# Fitting a Nanobody to Ribosomal Protein uL18

The nanobody covered a surface where strands, loops and the end of a helix meet on large ribosomal subunit protein uL18 from Actinomycetota. All structures and binding effects described here were computed, and would need to be confirmed by experiment.

Target sequence: MVMKTKNPRIKRKIRIRKKIYGTATKPRLAVFKSNKNIYVQAIDDLGQSTIATASTLSSELKNQNLTVEISKKVGEKLGEALNEIGVKEAVFDRGGYIYHGRVQAVAEGIREKGIKF

Starting nanobody: DVQLQESGGGLVQAGGSLRLSCAASGSLSSFFATGWWRQAPGKEREFVARINSRGTTVLADSVKGRFTISIDSAENTLALQMNRLKPEDTAVYYCFALDYRSYWGQGTQVTVSS

Here is the predicted structure of the unmutated complex.
């Protein structure tokens, strides 16, 4: 068997091991949170690039306590960005976090902007 | 603040070609995505094409095979090559760029006569 180059193997390994992966047309929505901030990125794993991002570091949300309501606004901002680049579908990656509270609020905010996942 | 300026629109007969350009005041390679939307009179805006910082392109189904999007790094311009134009391609074409904020040009008119 002729072994393929690293690109084909990398693509297969991503699909097999993660079970969640993003493409340019259906990006992966990855959430990261800290004590004071929450971040979400839309990621094209096959193209190895971020195509949109939102966080509590925006000027509108800066210096506010991190709450479920602020987290939902972060989700709404990402959904707006996705609409502006013509993305309609995504795959949500809760990143090992439990799907509750602030992480769920981010997802709900994105969905309210019409992104299907 | 980033400024985007479209050029290259005009009147063309069906079956013809046009090349739209979008000049940016900042480096186009620094955006997550750049691309084109269009809006015909009385219709909602319609996504046309985008290109990301790694060169991956996405085109709307309605223009696949006819339009090509590219970045000219030397001139720092985004281009949309439009071939085999149809009357239904008639619209104002808007350049956009996305980083943490979105930026839009003022639009350039493309009119395709039958």
């Amino acid at each position: 068997m002729v072994m393929k180059t690293k690109n084909p193997r990398i693509k297969r390994k991503i699909r097999i091991r993660k079970k969640i992966y993003g493409t340019a047309t259906k990006p992966r929505l990855a959430v990261f949170k800290s004590n004071k901030n929450i971040y979400v990125q839309a990621i094209d794993d096959l193209g190895q690039s971020t195509i949109a991002t939102a966080s509590t570091l925006s000027s509108e949300l800066k210096n506010q306590n991190l709450t479920v309501e602020i987290s939902k606004k972060v989700g709404e901002k990402l959904g707006e960005a996705l609409n502006e680049i013509g993305v309609k579908e995504a795959v949500f990656d809760r990143g090992g976090y439990i799907y509750h509270g602030r992480v769920q609020a981010v997802a709900e905010g994105i969905r309210e902007k019409g992104i299907k996942f | 603040d980033v400024q985007l300026q479209e050029s290259g629109g005009g009147l063309v007969q069906a079956g013809g070609s046009l090349r739209l350009s979008c000049a940016a005041s900042g480096s186009l390679s620094s955006f997550f995505a750049t691309g084109w939307w269009r809006q015909a009179p009385g219709k909602e805006r319609e996504f046309v094409a985008r290109i990301n910082s790694r060169g991956t392109t996405v085109l709307a189904d309605s223009v696949k095979g006819r339009f090509t999007i590219s970045i000219d790094s030397a001139e720092n311009t985004l281009a949309l090559q439009m071939n085999r134009l149809k009357p239904e391609d008639t619209a104002v074409y808007y350049c956009f760029a996305l980083d943490y904020r979105s930026y839009w040009g003022q639009g350039t008119q493309v009119t395709v006569s039958s």

Numbering runs sequentially along each chain, not by an antibody scheme. The target's site included loop residues Ala24 and Thr25, a strand from Gln48 to Ser55, and helix residues Ala81, Glu84 and Ile85. Every substitution was made in the incumbent, the best nanobody so far.

## Trial 1

Changing Val58 to Thr and Ser102 to Asn greatly reduced predicted binding. Val58, in CDR2, had rested against target Ala24 and Thr25, while Ser102, in CDR3, had hydrogen-bonded to target Glu84. The variant could not be placed reliably on the target, and neither substitution could be blamed alone.

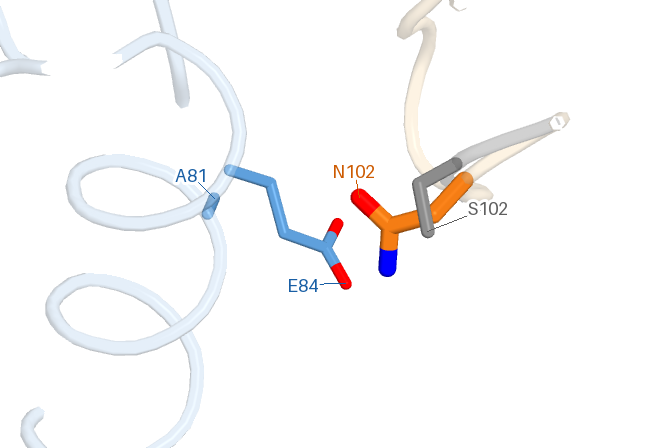
Ser102 to Asn, overlaid on the incumbent's pose near target Ala81 and Glu84, with the old side chain gray, the new one orange and target residues blue. Here and below, any dashes link polar atoms that lie close in one sampled model; a bond that most other predictions lack is treated as absent in the text.

## Trial 2

Val58 to His scored far below the incumbent. Valine's contact with target Ala24 and Thr25 gave way to an uncertain binding mode, suggesting that this loop suited a compact, nonpolar partner better than a polar ring.

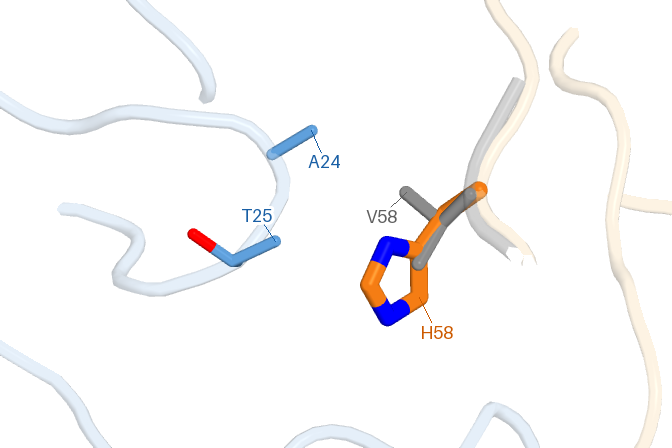
Val58 to His beside target Ala24 and Thr25.

## Trial 3

Together, Arg50 to Val and Ser102 to Lys were predicted to diminish binding sharply. No dependable complex emerged. Valine could not reproduce the hydrogen bonds from Arg50, in CDR2, to the backbone of target Ala24 and Ile85, but replacing the serine bonded to target Glu84 may also have mattered.

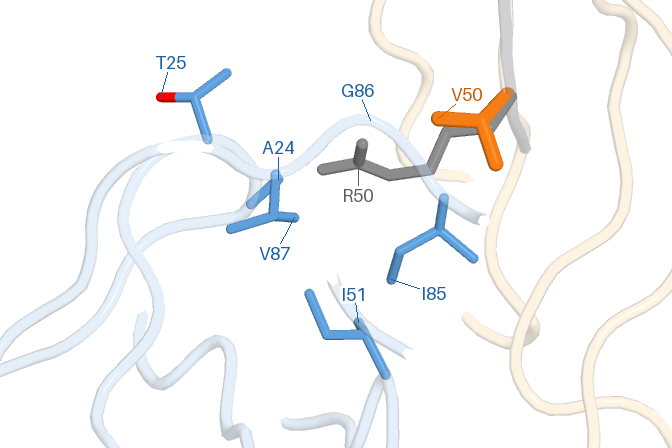
Arg50 to Val, overlaid on the incumbent's pose near target Ala24, Ile85 and Gly86.

## Trial 4

With Phe96 changed to Ile in CDR3, predicted binding was much reduced. The ring had lain against target Ile85, and without it the nanobody's placement was unclear. Hydrophobic character alone was apparently insufficient.

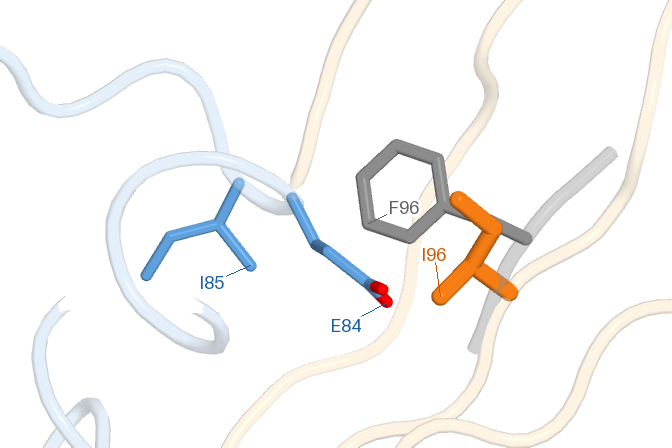
Phe96 to Ile beside target Glu84 and Ile85.

## Trial 5

Ala33 to Val, in CDR1, improved predicted binding and was carried forward. Alanine had only grazed target Ile85, whereas valine met both target Ile51 and Ile85. Its extra methyl groups probably filled a hydrophobic gap between strand and helix, outweighing the lost contact between nanobody Trp104 and target Glu84.

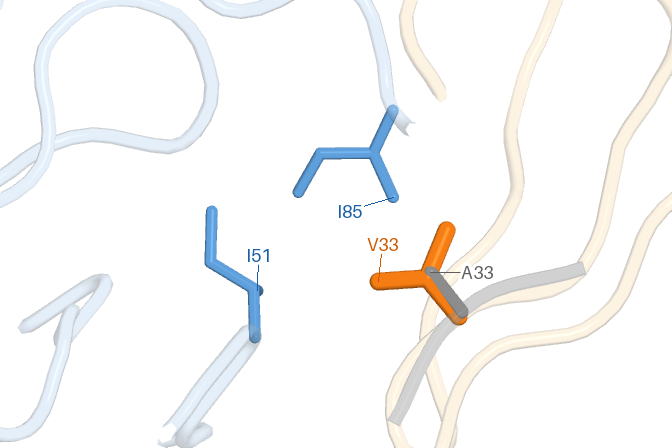
Ala33 to Val with target Ile51 and Ile85.

## Trial 6

Arg50 to Lys scored far below the new incumbent. Arginine had leaned on target Ile85 and bonded to its backbone and that of target Ala24. Lysine kept the charge but gave no trustworthy complex, implying a need for the broad, hydrogen-bond-donating guanidinium group.

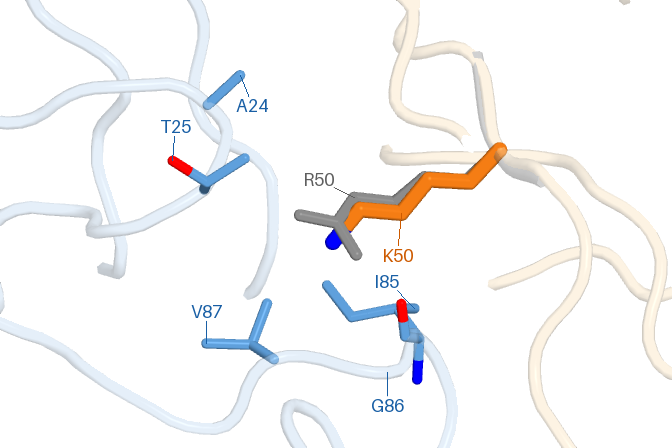
Arg50 to Lys, overlaid on the incumbent's pose near target Ala24, Ile85 and Gly86.

## Trial 7

Changing Phe32 to Ser in CDR1 reduced predicted binding. The ring had spanned target Thr50, Ile51 and Thr53; serine kept only Ile51, adding a hydrogen bond to its backbone. Nanobody Leu98 and Tyr100 also lost contact with target Ala52 and Thr53, respectively. The new bond seemingly could not repay the lost packing.

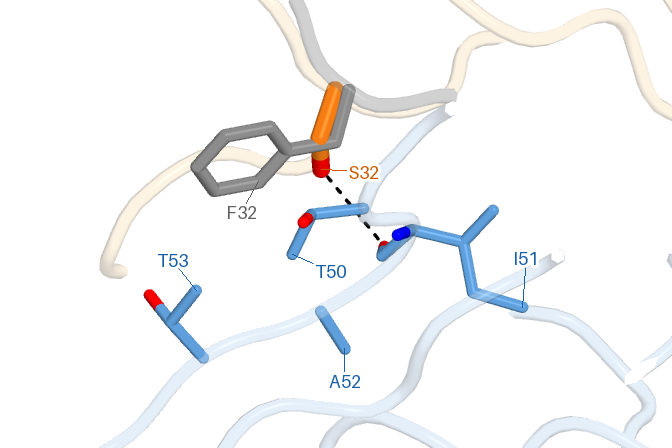
Phe32 to Ser along target Thr50 through Thr53.

## Trial 8

Ser102 to Gln was predicted to diminish binding severely. Serine had hydrogen-bonded to target Glu84, but the glutamine variant had no well-defined placement. Since glutamine can also donate hydrogen bonds, its length may have been the obstacle.

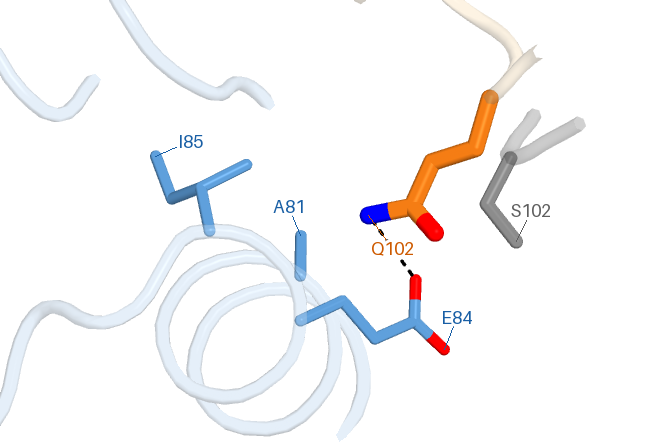
Ser102 to Gln near target Ala81, Glu84 and Ile85.

## Trial 9

Phe32 to Thr scored far below the incumbent. Like serine, threonine retained only target Ile51, and the same CDR3 contacts disappeared, although nanobody Arg54 gained a bond to the backbone of target Gln48. A small polar residue again seemed a poor cover for the strand.

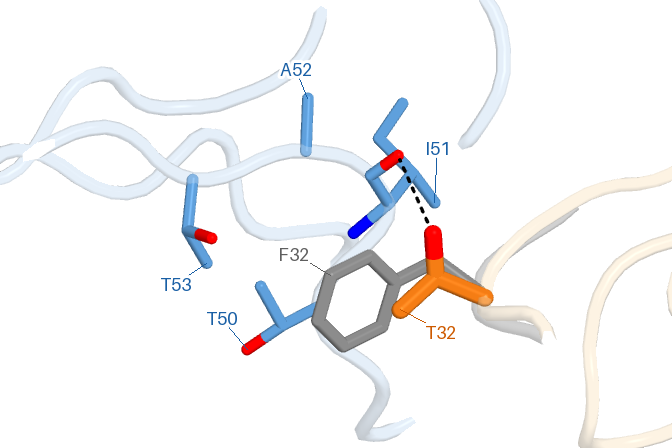
Phe32 to Thr along target Thr50 through Thr53.

## Trial 10

Tyr100 to Arg, in CDR3, left predicted binding essentially unchanged and was not adopted. Tyrosine had pressed against target Thr53, which arginine merely brushed, so that contact appeared to contribute little in this design.

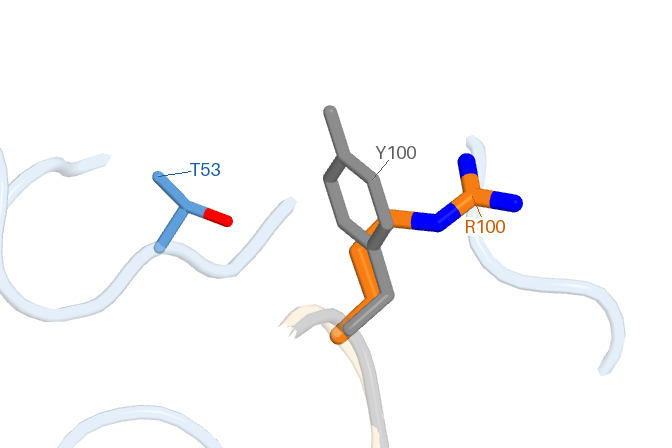
Tyr100 to Arg beside target Thr53.

## Trial 11

Changing Phe96 to Trp greatly reduced predicted binding. The phenyl ring had fitted against target Ile85, but the larger indole yielded no reliable arrangement. Taken with the isoleucine result, this suggested a requirement for both size and shape.

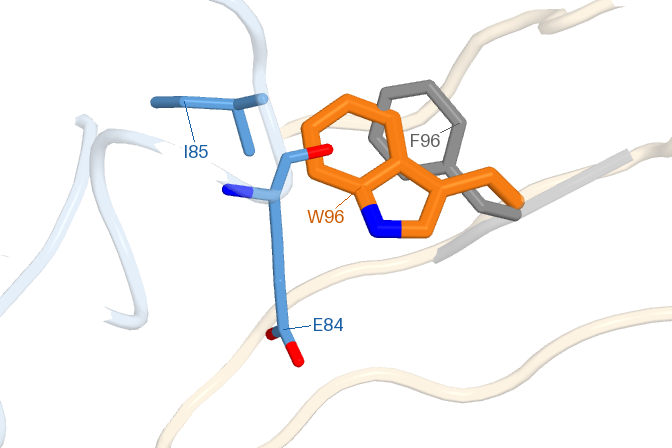
Phe96 to Trp, overlaid on the incumbent's pose near target Glu84 and Ile85.

## Trial 12

The pairing of Val58 to Tyr with Phe96 to Ile scored far below the incumbent. The original residues had contacted the target's Ala24–Thr25 loop and Ile85, respectively; the variant's contacts could not be assigned. Phe96 to Ile had already been damaging alone, so tyrosine's effect remained unknown.

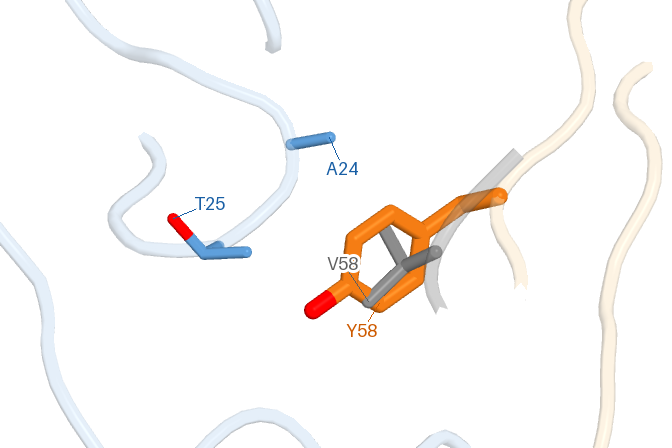
Val58 to Tyr beside target Ala24 and Thr25.

## Trial 13

After Ser53 was changed to Gly in CDR2, predicted binding was about the same, and the incumbent stayed. Serine had scarcely reached target Ser49, and glycine made no persistent contact. There was presumably little to lose.

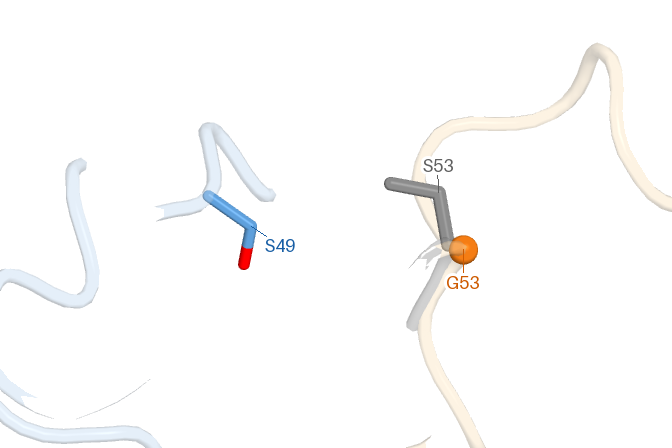
Ser53 to Gly near target Ser49.

## Trial 14

Ser53 to Asn scored roughly level with the incumbent and was set aside. Asparagine, like serine, only skimmed target Ser49. A new hydrogen bond from nanobody Arg54 to the backbone of target Gln48 brought no evident benefit.

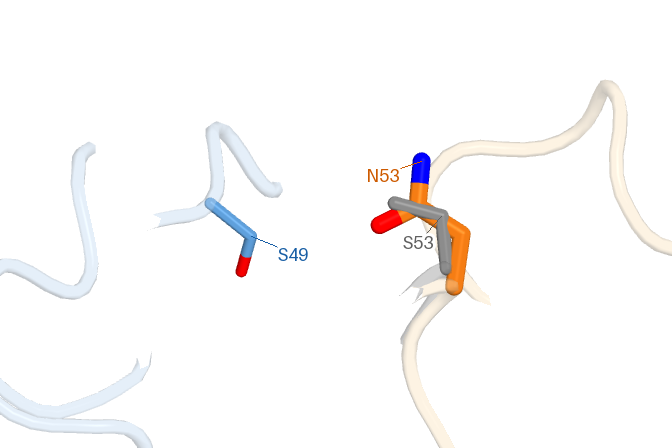
Ser53 to Asn near target Ser49.

## Trial 15

Arg54 to Leu, in CDR2, was predicted to diminish binding greatly. Both side chains made only glancing contact with target Gly47, Gln48 and Ser49, so the contacts did not explain the loss.

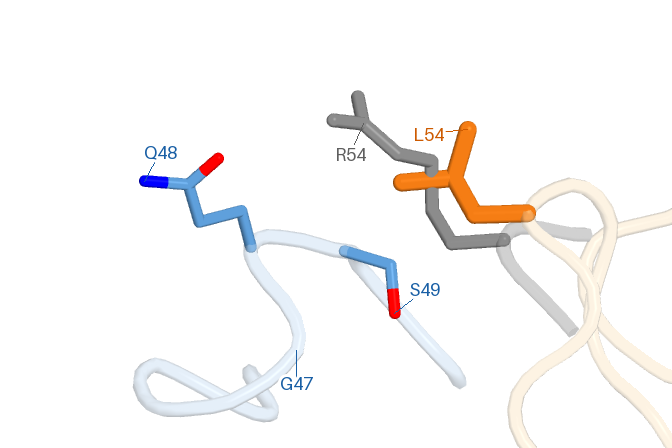
Arg54 to Leu near target Gly47, Gln48 and Ser49.

## Trial 16

Changing Thr56 to Arg in CDR2 left predicted binding effectively unchanged, and threonine was kept. It had lightly touched target Ala24, Asp44 and Gly47, whereas arginine formed a salt bridge with target Asp44 and lay against target Leu46 and Gly47. The cost of desolvating and ordering a flexible, charged side chain may have canceled these gains.

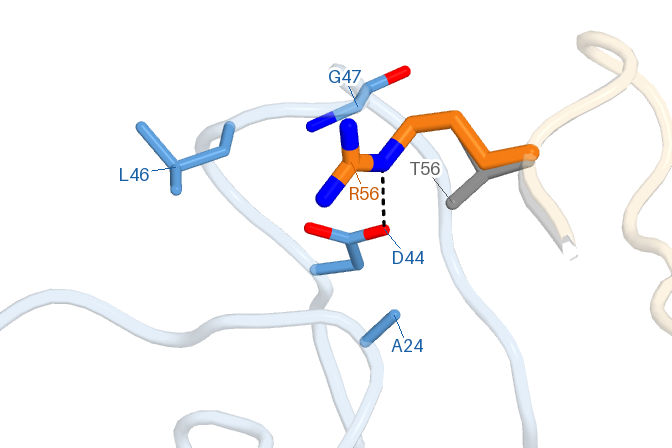
Thr56 to Arg with target Ala24, Asp44, Leu46 and Gly47.

## Trial 17

Leu98 to Tyr, in CDR3, was predicted to boost binding, and the variant became the incumbent. Tyrosine preserved leucine's packing with target Ala52, Ala81 and Ile85 while adding a hydrogen bond to the backbone of target Thr53. Target Gly86 also gained contact with nanobody Trp37 and a backbone bond with nanobody Arg50. The benefit plausibly came from adding polar anchors without surrendering hydrophobic contact.

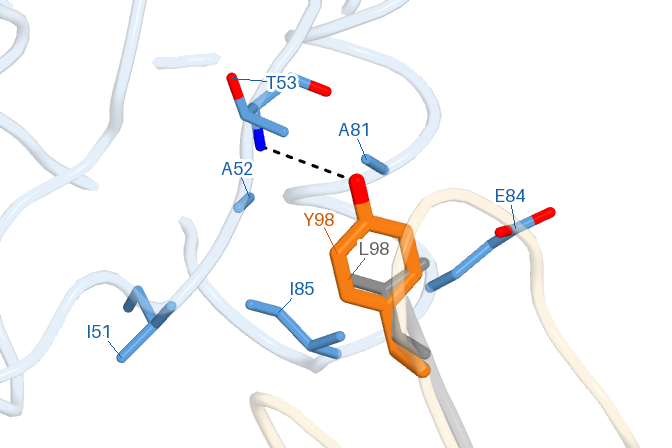
Leu98 to Tyr among target Ala52, Thr53, Ala81 and Ile85.

## Trial 18

Phe32 to Leu combined with Asn52 to Asp scored above the incumbent, and both were retained. Leucine kept contact with target Ile51 but gave up target Thr53. In CDR2, aspartate preserved asparagine's hydrogen bond to target Ser49 while bringing a like charge near target Asp44. These contacts did not explain the gain, and neither substitution could be credited separately.

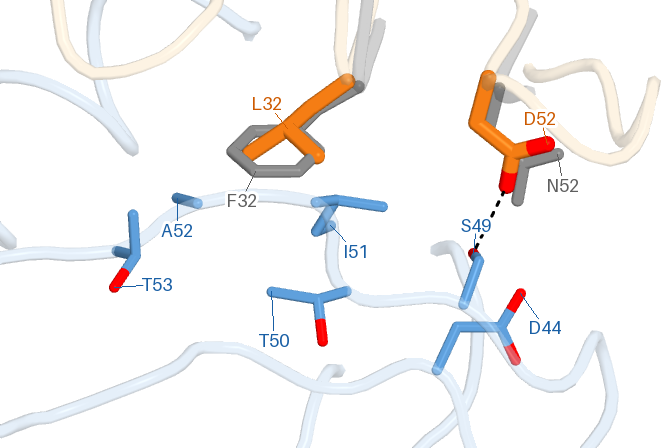
Phe32 to Leu and Asn52 to Asp with target Asp44 and Ser49 through Thr53.

## The resulting design

The best design carried Phe32 to Leu, Ala33 to Val, Asn52 to Asp and Leu98 to Tyr. It scored far above the starting nanobody, and its interface was predicted with confidence.

Final nanobody: DVQLQESGGGLVQAGGSLRLSCAASGSLSSFLVTGWWRQAPGKEREFVARIDSRGTTVLADSVKGRFTISIDSAENTLALQMNRLKPEDTAVYYCFAYDYRSYWGQGTQVTVSS

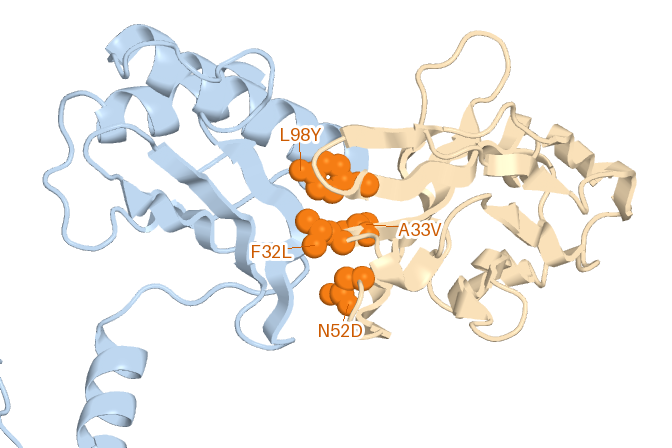
The whole final complex, with the target pale blue, the nanobody pale orange and the substituted side chains as orange spheres.

## What this target wants from a binder

The predictions favored closely fitted hydrophobic cover over target Ile51 and Ile85. On the nanobody, this meant valine at 33, phenylalanine at 96, and a tyrosine at 98 that also bonded to the strand's backbone. Position 32 suited a sizable nonpolar residue, either phenylalanine or, alongside nanobody Asp52, leucine. Framework Trp37 and Phe47 covered the end of the target helix but were never varied.

Around this core, the predictions favored nanobody Arg50 for bonding to the target backbone, compact Val58 against the loop, and short, polar Ser102 facing target Glu84. Nanobody Arg54 was also preferred to leucine, for unclear reasons, while positions 53, 56 and 100 tolerated the substitutions tried without gain.

The nanobody changes predicted to be worth avoiding were small polar residues at 32, lysine at 50, histidine at 58, isoleucine or tryptophan at 96, and glutamine at 102. An extra hydrogen bond or salt bridge did not by itself ensure better predicted binding, particularly where packing was sacrificed.